Shaping a minibinder against a heavy-metal-associated domain protein

A lone histidine sits on a strand in the middle of the binding site of our target, a heavy-metal-associated domain-containing protein from Hymenobacter. Arginines and nonpolar side chains share the strands around it, and beyond them lie loops rich in proline, glycine and aspartate.

The target sequence: MLLPDLEIFRTSLTCPVAAAALRERLLRGLPDGARVSFDLDDCDRVLRVHTPGRPLDVARVVATLRESGYLCEPLPD

The starting binder, a minibinder of 90 residues: NKKLTEEELKKYKEIYLVDMIITIILRSIVDKIFDKLLNKGKVSEEERREILKEKKKVLRPIDEISKAIADLYYEKRKKYREQKKEEKKQ

Backbone model:
Amino acid sequence: MLLPDLEIFRTSLTCPVAAAALRERLLRGLPDGARVSFDLDDCDRVLRVHTPGRPLDVARVVATLRESGYLCEPLPD
Amino acid sequence: NKKLTEEELKKYKEIYLVDMIITIILRSIVDKIFDKLLNKGKVSEEERREILKEKKKVLRPIDEISKAIADLYYEKRKKYREQKKEEKKQ
């Protein structure tokens, strides 16, 4: 049973400056080669996280956003 | 026709999952090879820095392919989400 290395999240982020700061904070806690991006124009304010070839710690991503006061939950397929 | 079916989305997801498994295996092999080099006795700090630089060179194309295939699946998943939202507005 392998955990996925890619997930997308619904968020409540609207501010690009806040998104950039959260992106850098998330990257500091992720393995080398990780990619983090926000699609703030999406109605769900999507956060995308990919850790090529390493299981993604979804709970840590969720906790990071919630500690800053933002909604964060994985989106279904 | 531009509509993406659920069955088509599943096929893109399967491609992503197969690639993810391949990426995991390739990274594990690269990690083990370079960990052996780094754990040799008498490795200076300069030698360590060079070994890690070479490791990054090997990993880069592996990660680039993984990112491209993940991007393909993400774009199809996004298209499918948008379709489902449009169908609800009718």

Every structure and every change in binding described here comes from prediction, with nothing measured.

That histidine is H50. The binder's second helix runs across it and the neighboring target residues I8, R35 and R48, stretching from the G33 and P52 loops to the acidic loop of D42 and D44. The first helix meets the target's N-terminal segment and its P52 to R54 loop. Each mutant is made from, and compared with, the best design so far, which we call the baseline.

K55I is predicted to be strongly unfavorable for binding the target. The binder's K55, in the second helix, has no stable contact with the target, yet the mutant cannot be placed reliably in the complex. The contacts do not explain this result, and the starting design remains the baseline.

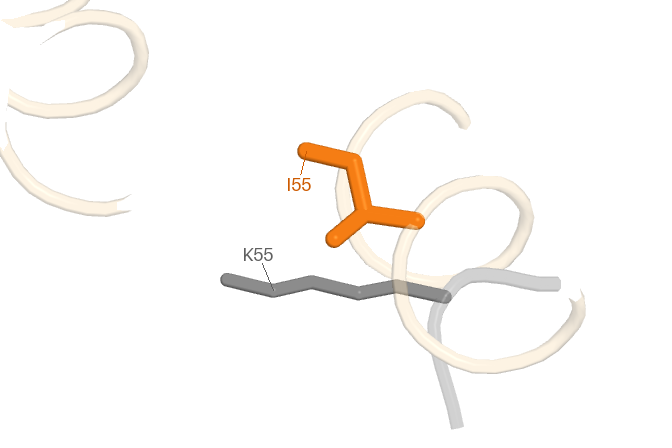
The binder's K55I, with the old side chain in gray and the new in orange; target residues, blue in close-ups, are too distant to appear here. Each close-up shows one of several predicted models, with close polar atoms joined by dashes; only those that persist from model to model count as bonds in the text.

Due to K67Y, the modelled interaction is reinforced. The binder's lysine, in the second helix, hydrogen bonds to the backbone of target G33 and rests against R35 and P52. Tyrosine keeps all of this and also lies against G33 itself. Glycine leaves its backbone exposed, so a flat ring plausibly covers it well. Y67 joins the baseline.

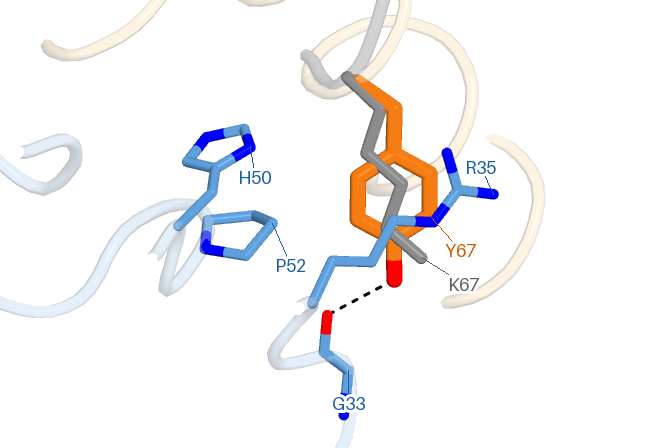
K67Y beside target G33, R35, H50 and P52.

The A70Q and R81N double mutant is judged far worse than the baseline in predicted binding. In the baseline, the binder's small A70 touches target H50, while its R81 forms salt bridges with target D42 and D44 and leans on L75. The mutant has no dependable bound arrangement. Crowding by glutamine or the loss of the salt bridges could be responsible, and we cannot separate the two.

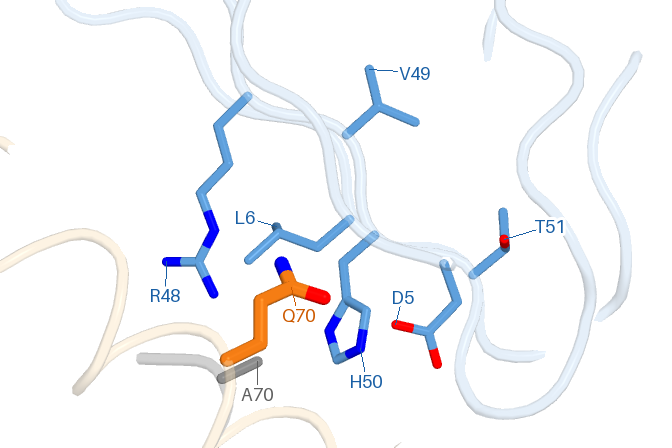
A70Q overlaid on the earlier design's pose, near target residues including L6, R48 and H50.

In this binder, D63F with Y67D reduces predicted binding. The binder also sits differently: its position 63 leaves target P52 for I8 and R48, and its D67 gives up G33 and P52 for salt bridges with R35 and R48 and a hydrogen bond to H50. Notice that new salt bridges need not make a better interface. Losing the tyrosine ring may matter, but this mutant isolates neither mutation.

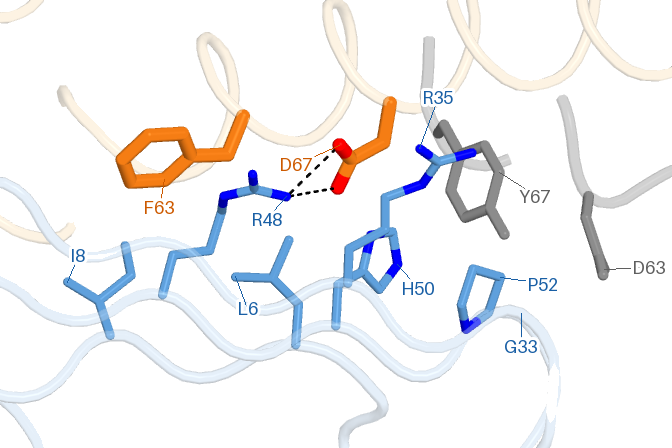
D63F and Y67D among target residues including I8, R35, R48, H50 and P52.

Y67W has essentially no predicted effect on binding the target. Tryptophan reproduces the tyrosine's hydrogen bond to the target G33 backbone and its contacts with G33, R35 and P52, although binder R81 loses touch with target L75. Either aromatic side chain seems to serve, and the baseline keeps tyrosine.

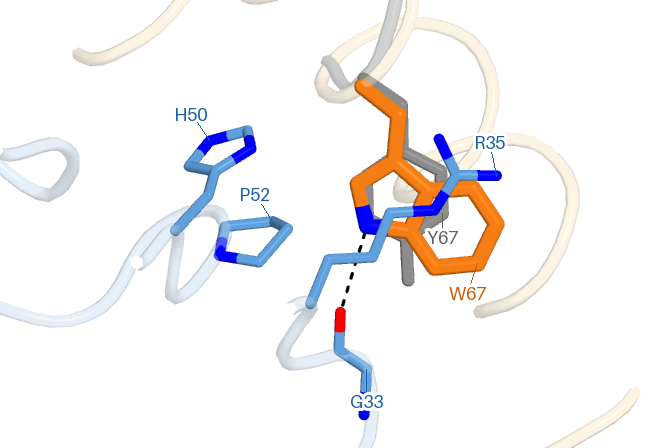
Y67W with target G33, R35, H50 and P52.

Due to Y16V and Y67K together, the computed interaction is undermined. The binder's Y16, in the first helix, hydrogen bonds to the target's D5 side chain and to the backbone of D5 and L6. A valine side chain cannot make these bonds, and it touches target L3 instead. Lysine at 67 also undoes the earlier gain, so the cost of Y16V alone is unknown.

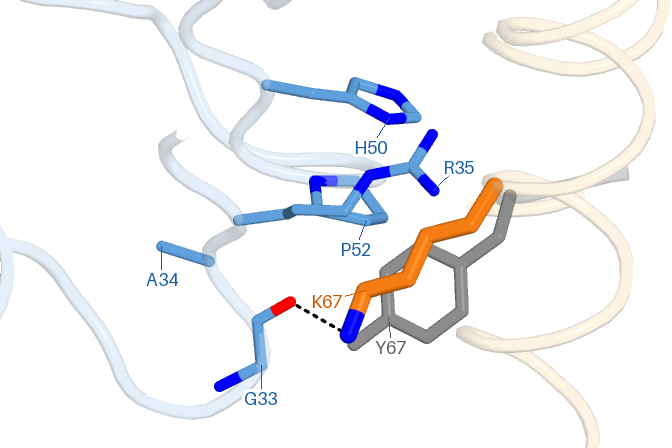
Y67K with target G33, A34, R35, H50 and P52.

Set against the baseline, the T23S mutant is about equivalent in predicted binding. This first-helix threonine nestles against target P52 and G53. Serine, one methyl group smaller, instead hydrogen bonds to the G53 backbone, and binder R27 shifts from target G53 to R54. The exchange appears roughly even, and T23 stays.

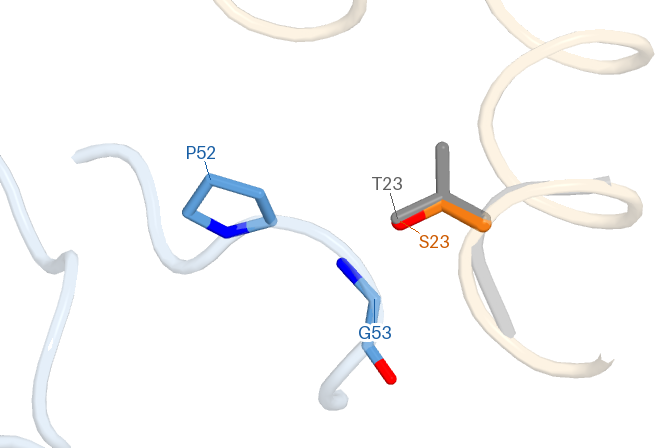
T23S next to target P52 and G53.

The pair M20H and S66Y lowers this binder's expected affinity. In the first helix, M20 lies along target L2, P4 and D5, whereas histidine only grazes L3 and P4. In the second, tyrosine trades the serine's hydrogen bond to target H50 for packing. Binder Y16 also loses its hydrogen bonds to target D5. A looser hold on the target's N-terminal segment is a plausible cause, though either mutation may contribute.

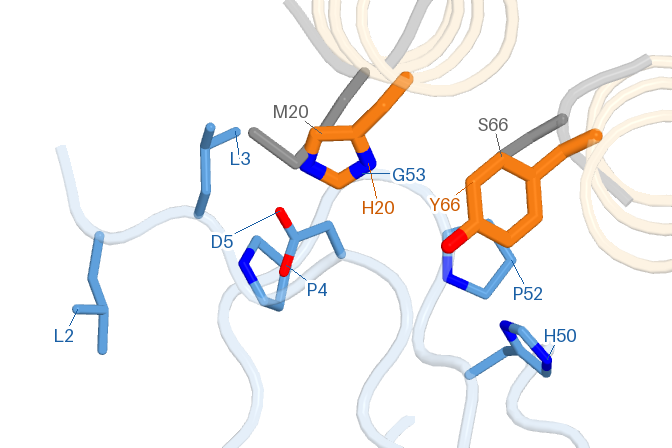
M20H and S66Y with target L2 through D5, H50, P52 and G53.

A70V is favorable for predicted binding to the target. Alanine reaches only target H50, while valine touches both H50 and L6. Nearby, binder Y67 gains contact with H50, and binder S66 loses contact with target P52. The two added methyl groups probably fill spare room at the center of the interface. The baseline now carries Y67 and V70.

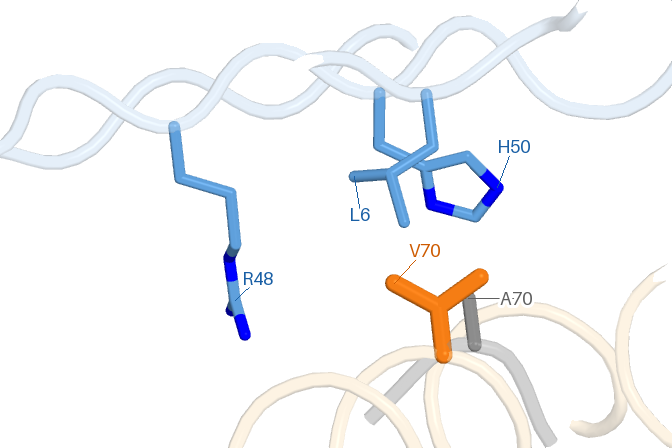
A70V facing target L6, R48 and H50.

With M20D, the modelled interaction is weakened. Aspartate loses the methionine's contacts with target L2 and P4, touches M1, and brings a negative charge close to the target's D5. Both repulsion and lost nonpolar contact are likely costs.

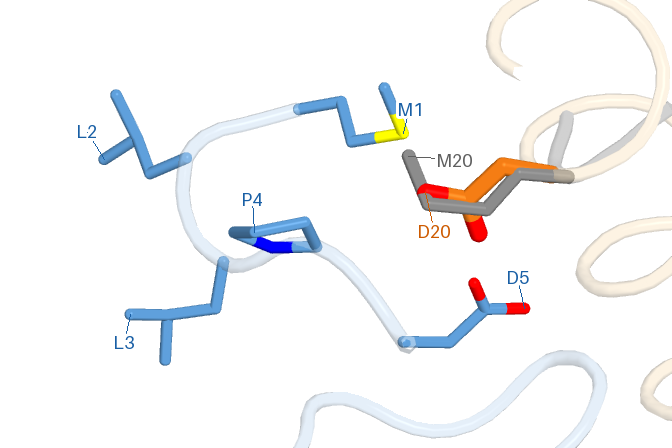
M20D alongside target M1 through D5.

The M20K mutant is also judged worse than the baseline in computed binding. Lysine hydrogen bonds to the backbone of target L3 and touches D5, but forms no salt bridge and again loses L2 and P4. Since both charges fare poorly, repulsion cannot be the whole story. We infer that methionine's nonpolar contact is what counts, and M20 stays.

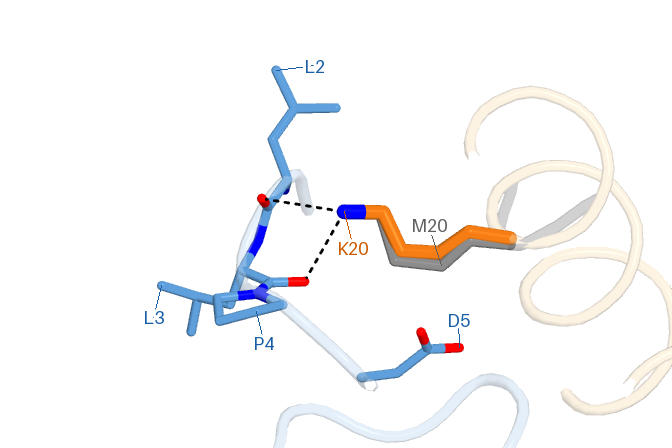
M20K alongside target L2, L3, P4 and D5.

In this binder, Y73K sharply reduces predicted binding. The second-helix tyrosine rests on target L6, and with lysine in its place no trustworthy complex emerges. A charged, flexible side chain is probably a poor cover for that leucine, although this contact alone hardly accounts for so large a loss.

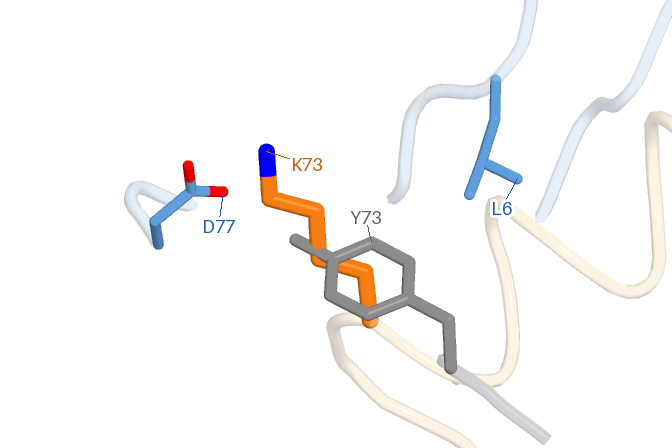
Y73K superimposed on the earlier design's pose, with target L6 and D77.

D71E with K78N is computed to be highly unfavorable. In the baseline, binder D71 pairs with target R48 and binder K78 with target D39, two salt bridges from the second helix to the strands. The mutant's placement is uncertain. Glutamate keeps its charge but adds length, and asparagine removes a charge, so either could upset the pairing.

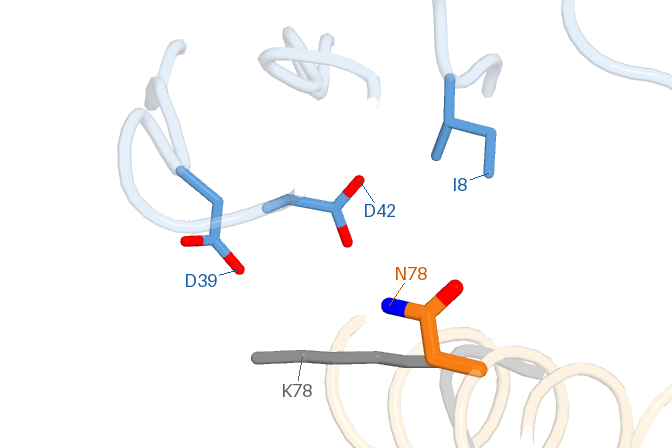
K78N overlaid on the earlier design's pose, with target I8, D39 and D42.

After Y74D, the predicted strength of the interaction is about unchanged. The geometry does change: the second-helix tyrosine covers target I8, V46 and R48, whereas aspartate forms a salt bridge with target R35 in a different pose. This does not show that the ring is dispensable in the original arrangement. The baseline keeps Y74.

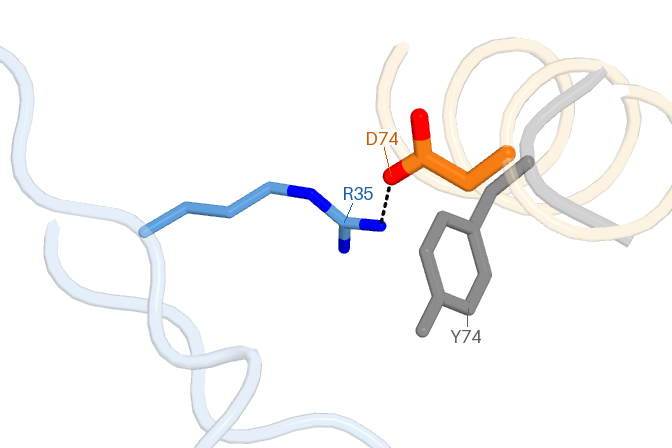
Y74D with target R35, the old binder superimposed on the new pose.

Compared with the baseline, the E64L mutant is judged roughly equivalent in modelled binding. The second-helix glutamate only brushes target R35, and leucine finds no lasting partner. There seems to be little to gain or lose at this fringe position, and E64 is retained.

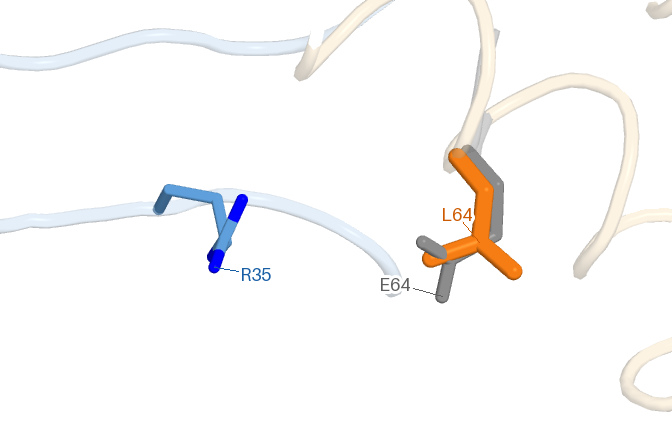
E64L and target R35.

In this binder, I24V does not appreciably alter predicted binding. Both side chains reach from the first helix to target G53, so isoleucine's extra carbon appears to add little. The baseline is unchanged.

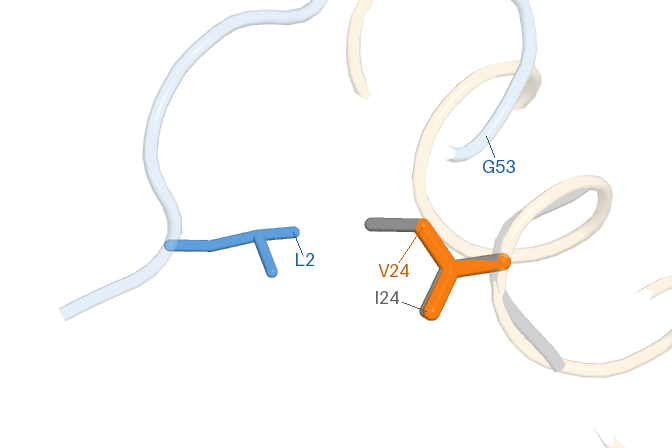
I24V near target L2 and G53.

Y67N is predicted to be unfavorable for binding the target. Asparagine makes hydrogen bonds with target R35 and H50, and binder D71 gains a salt bridge to R35, but the tyrosine's contacts with target G33 and P52 disappear. Together with the lysine, aspartate and tryptophan results, this suggests that a broad ring spanning those loops is worth more than added polar bonds. Y67 stays.

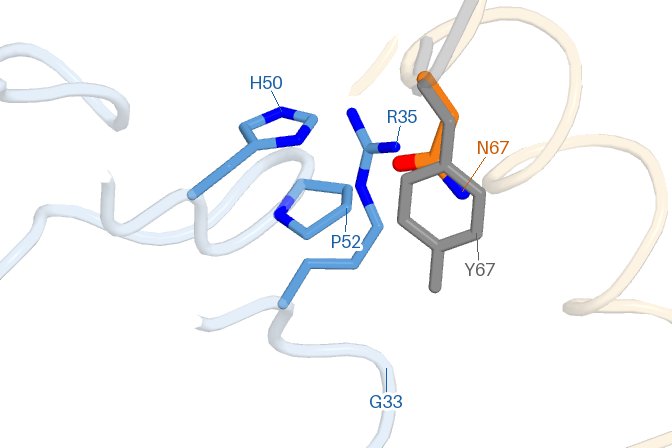
Y67N with target G33, R35, H50 and P52.

Due to D63F and K85R, the modelled interaction is strengthened. The binder's aspartate touches target P52, while phenylalanine spreads over D32, G33 and P52. Further along the helix, arginine keeps the lysine's contact with target C43 and its salt bridge to D44. Target D32 loses a salt bridge with binder K56 but gains a backbone hydrogen bond from binder R27. The contacts point toward F63, though neither mutation is tested alone. Recall that D63F fares worse in the company of Y67D, so a losing pair need not condemn both members. F63 and R85 are carried forward.

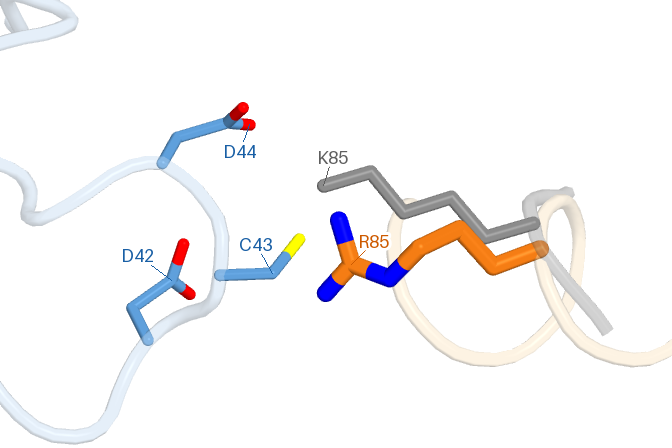
K85R beside target D42, C43 and D44.

The best design overall therefore combines D63F, K67Y, A70V and K85R. It is predicted to bind far better than the starting design, and its interface is modelled with confidence.

The final sequence: NKKLTEEELKKYKEIYLVDMIITIILRSIVDKIFDKLLNKGKVSEEERREILKEKKKVLRPIFEISYAIVDLYYEKRKKYREQKREEKKQ

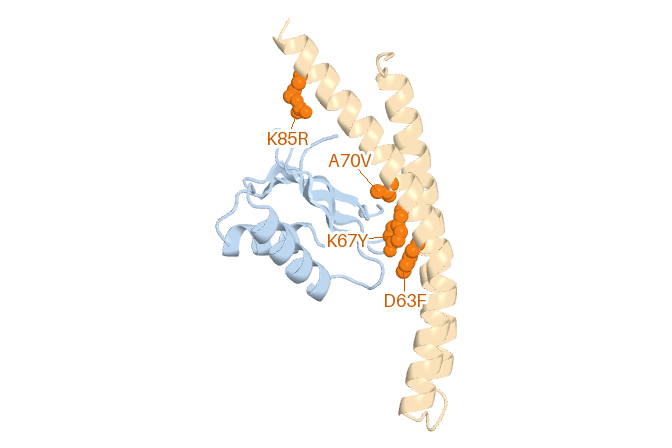
The whole final complex, with the target in pale blue, the binder in pale orange and the side chains that differ from the start as orange spheres.

What does this target want from a binder? The predictions favor a second helix that covers the region around target H50 with aromatic and nonpolar side chains. That means tyrosine or tryptophan at binder position 67, over target G33, R35 and P52, and a compact valine at binder position 70, against target L6 and H50. They also favor phenylalanine at 63 together with arginine at 85, and keeping the binder's Y73 on target L6. In the first helix, methionine at 20 suits the target's N-terminal segment, while small trims at binder positions 23 and 24 are tolerated.

Around this center, the favored design keeps the hydrogen bonds of its Y16 and matches charges locally: binder D71 faces target R35 and R48, and binder K78, R81 and R85 face target D39, D42 and D44. The evidence for these positions comes from contacts and double mutants, so their separate weights are uncertain. The predictions argue against a charge of either sign at binder position 20, a short polar side chain at 67, lysine at 73, and the paired changes that disturb those salt bridges. They also warn against isoleucine at 55, a reminder that a position with no steady target contact is not always free to change.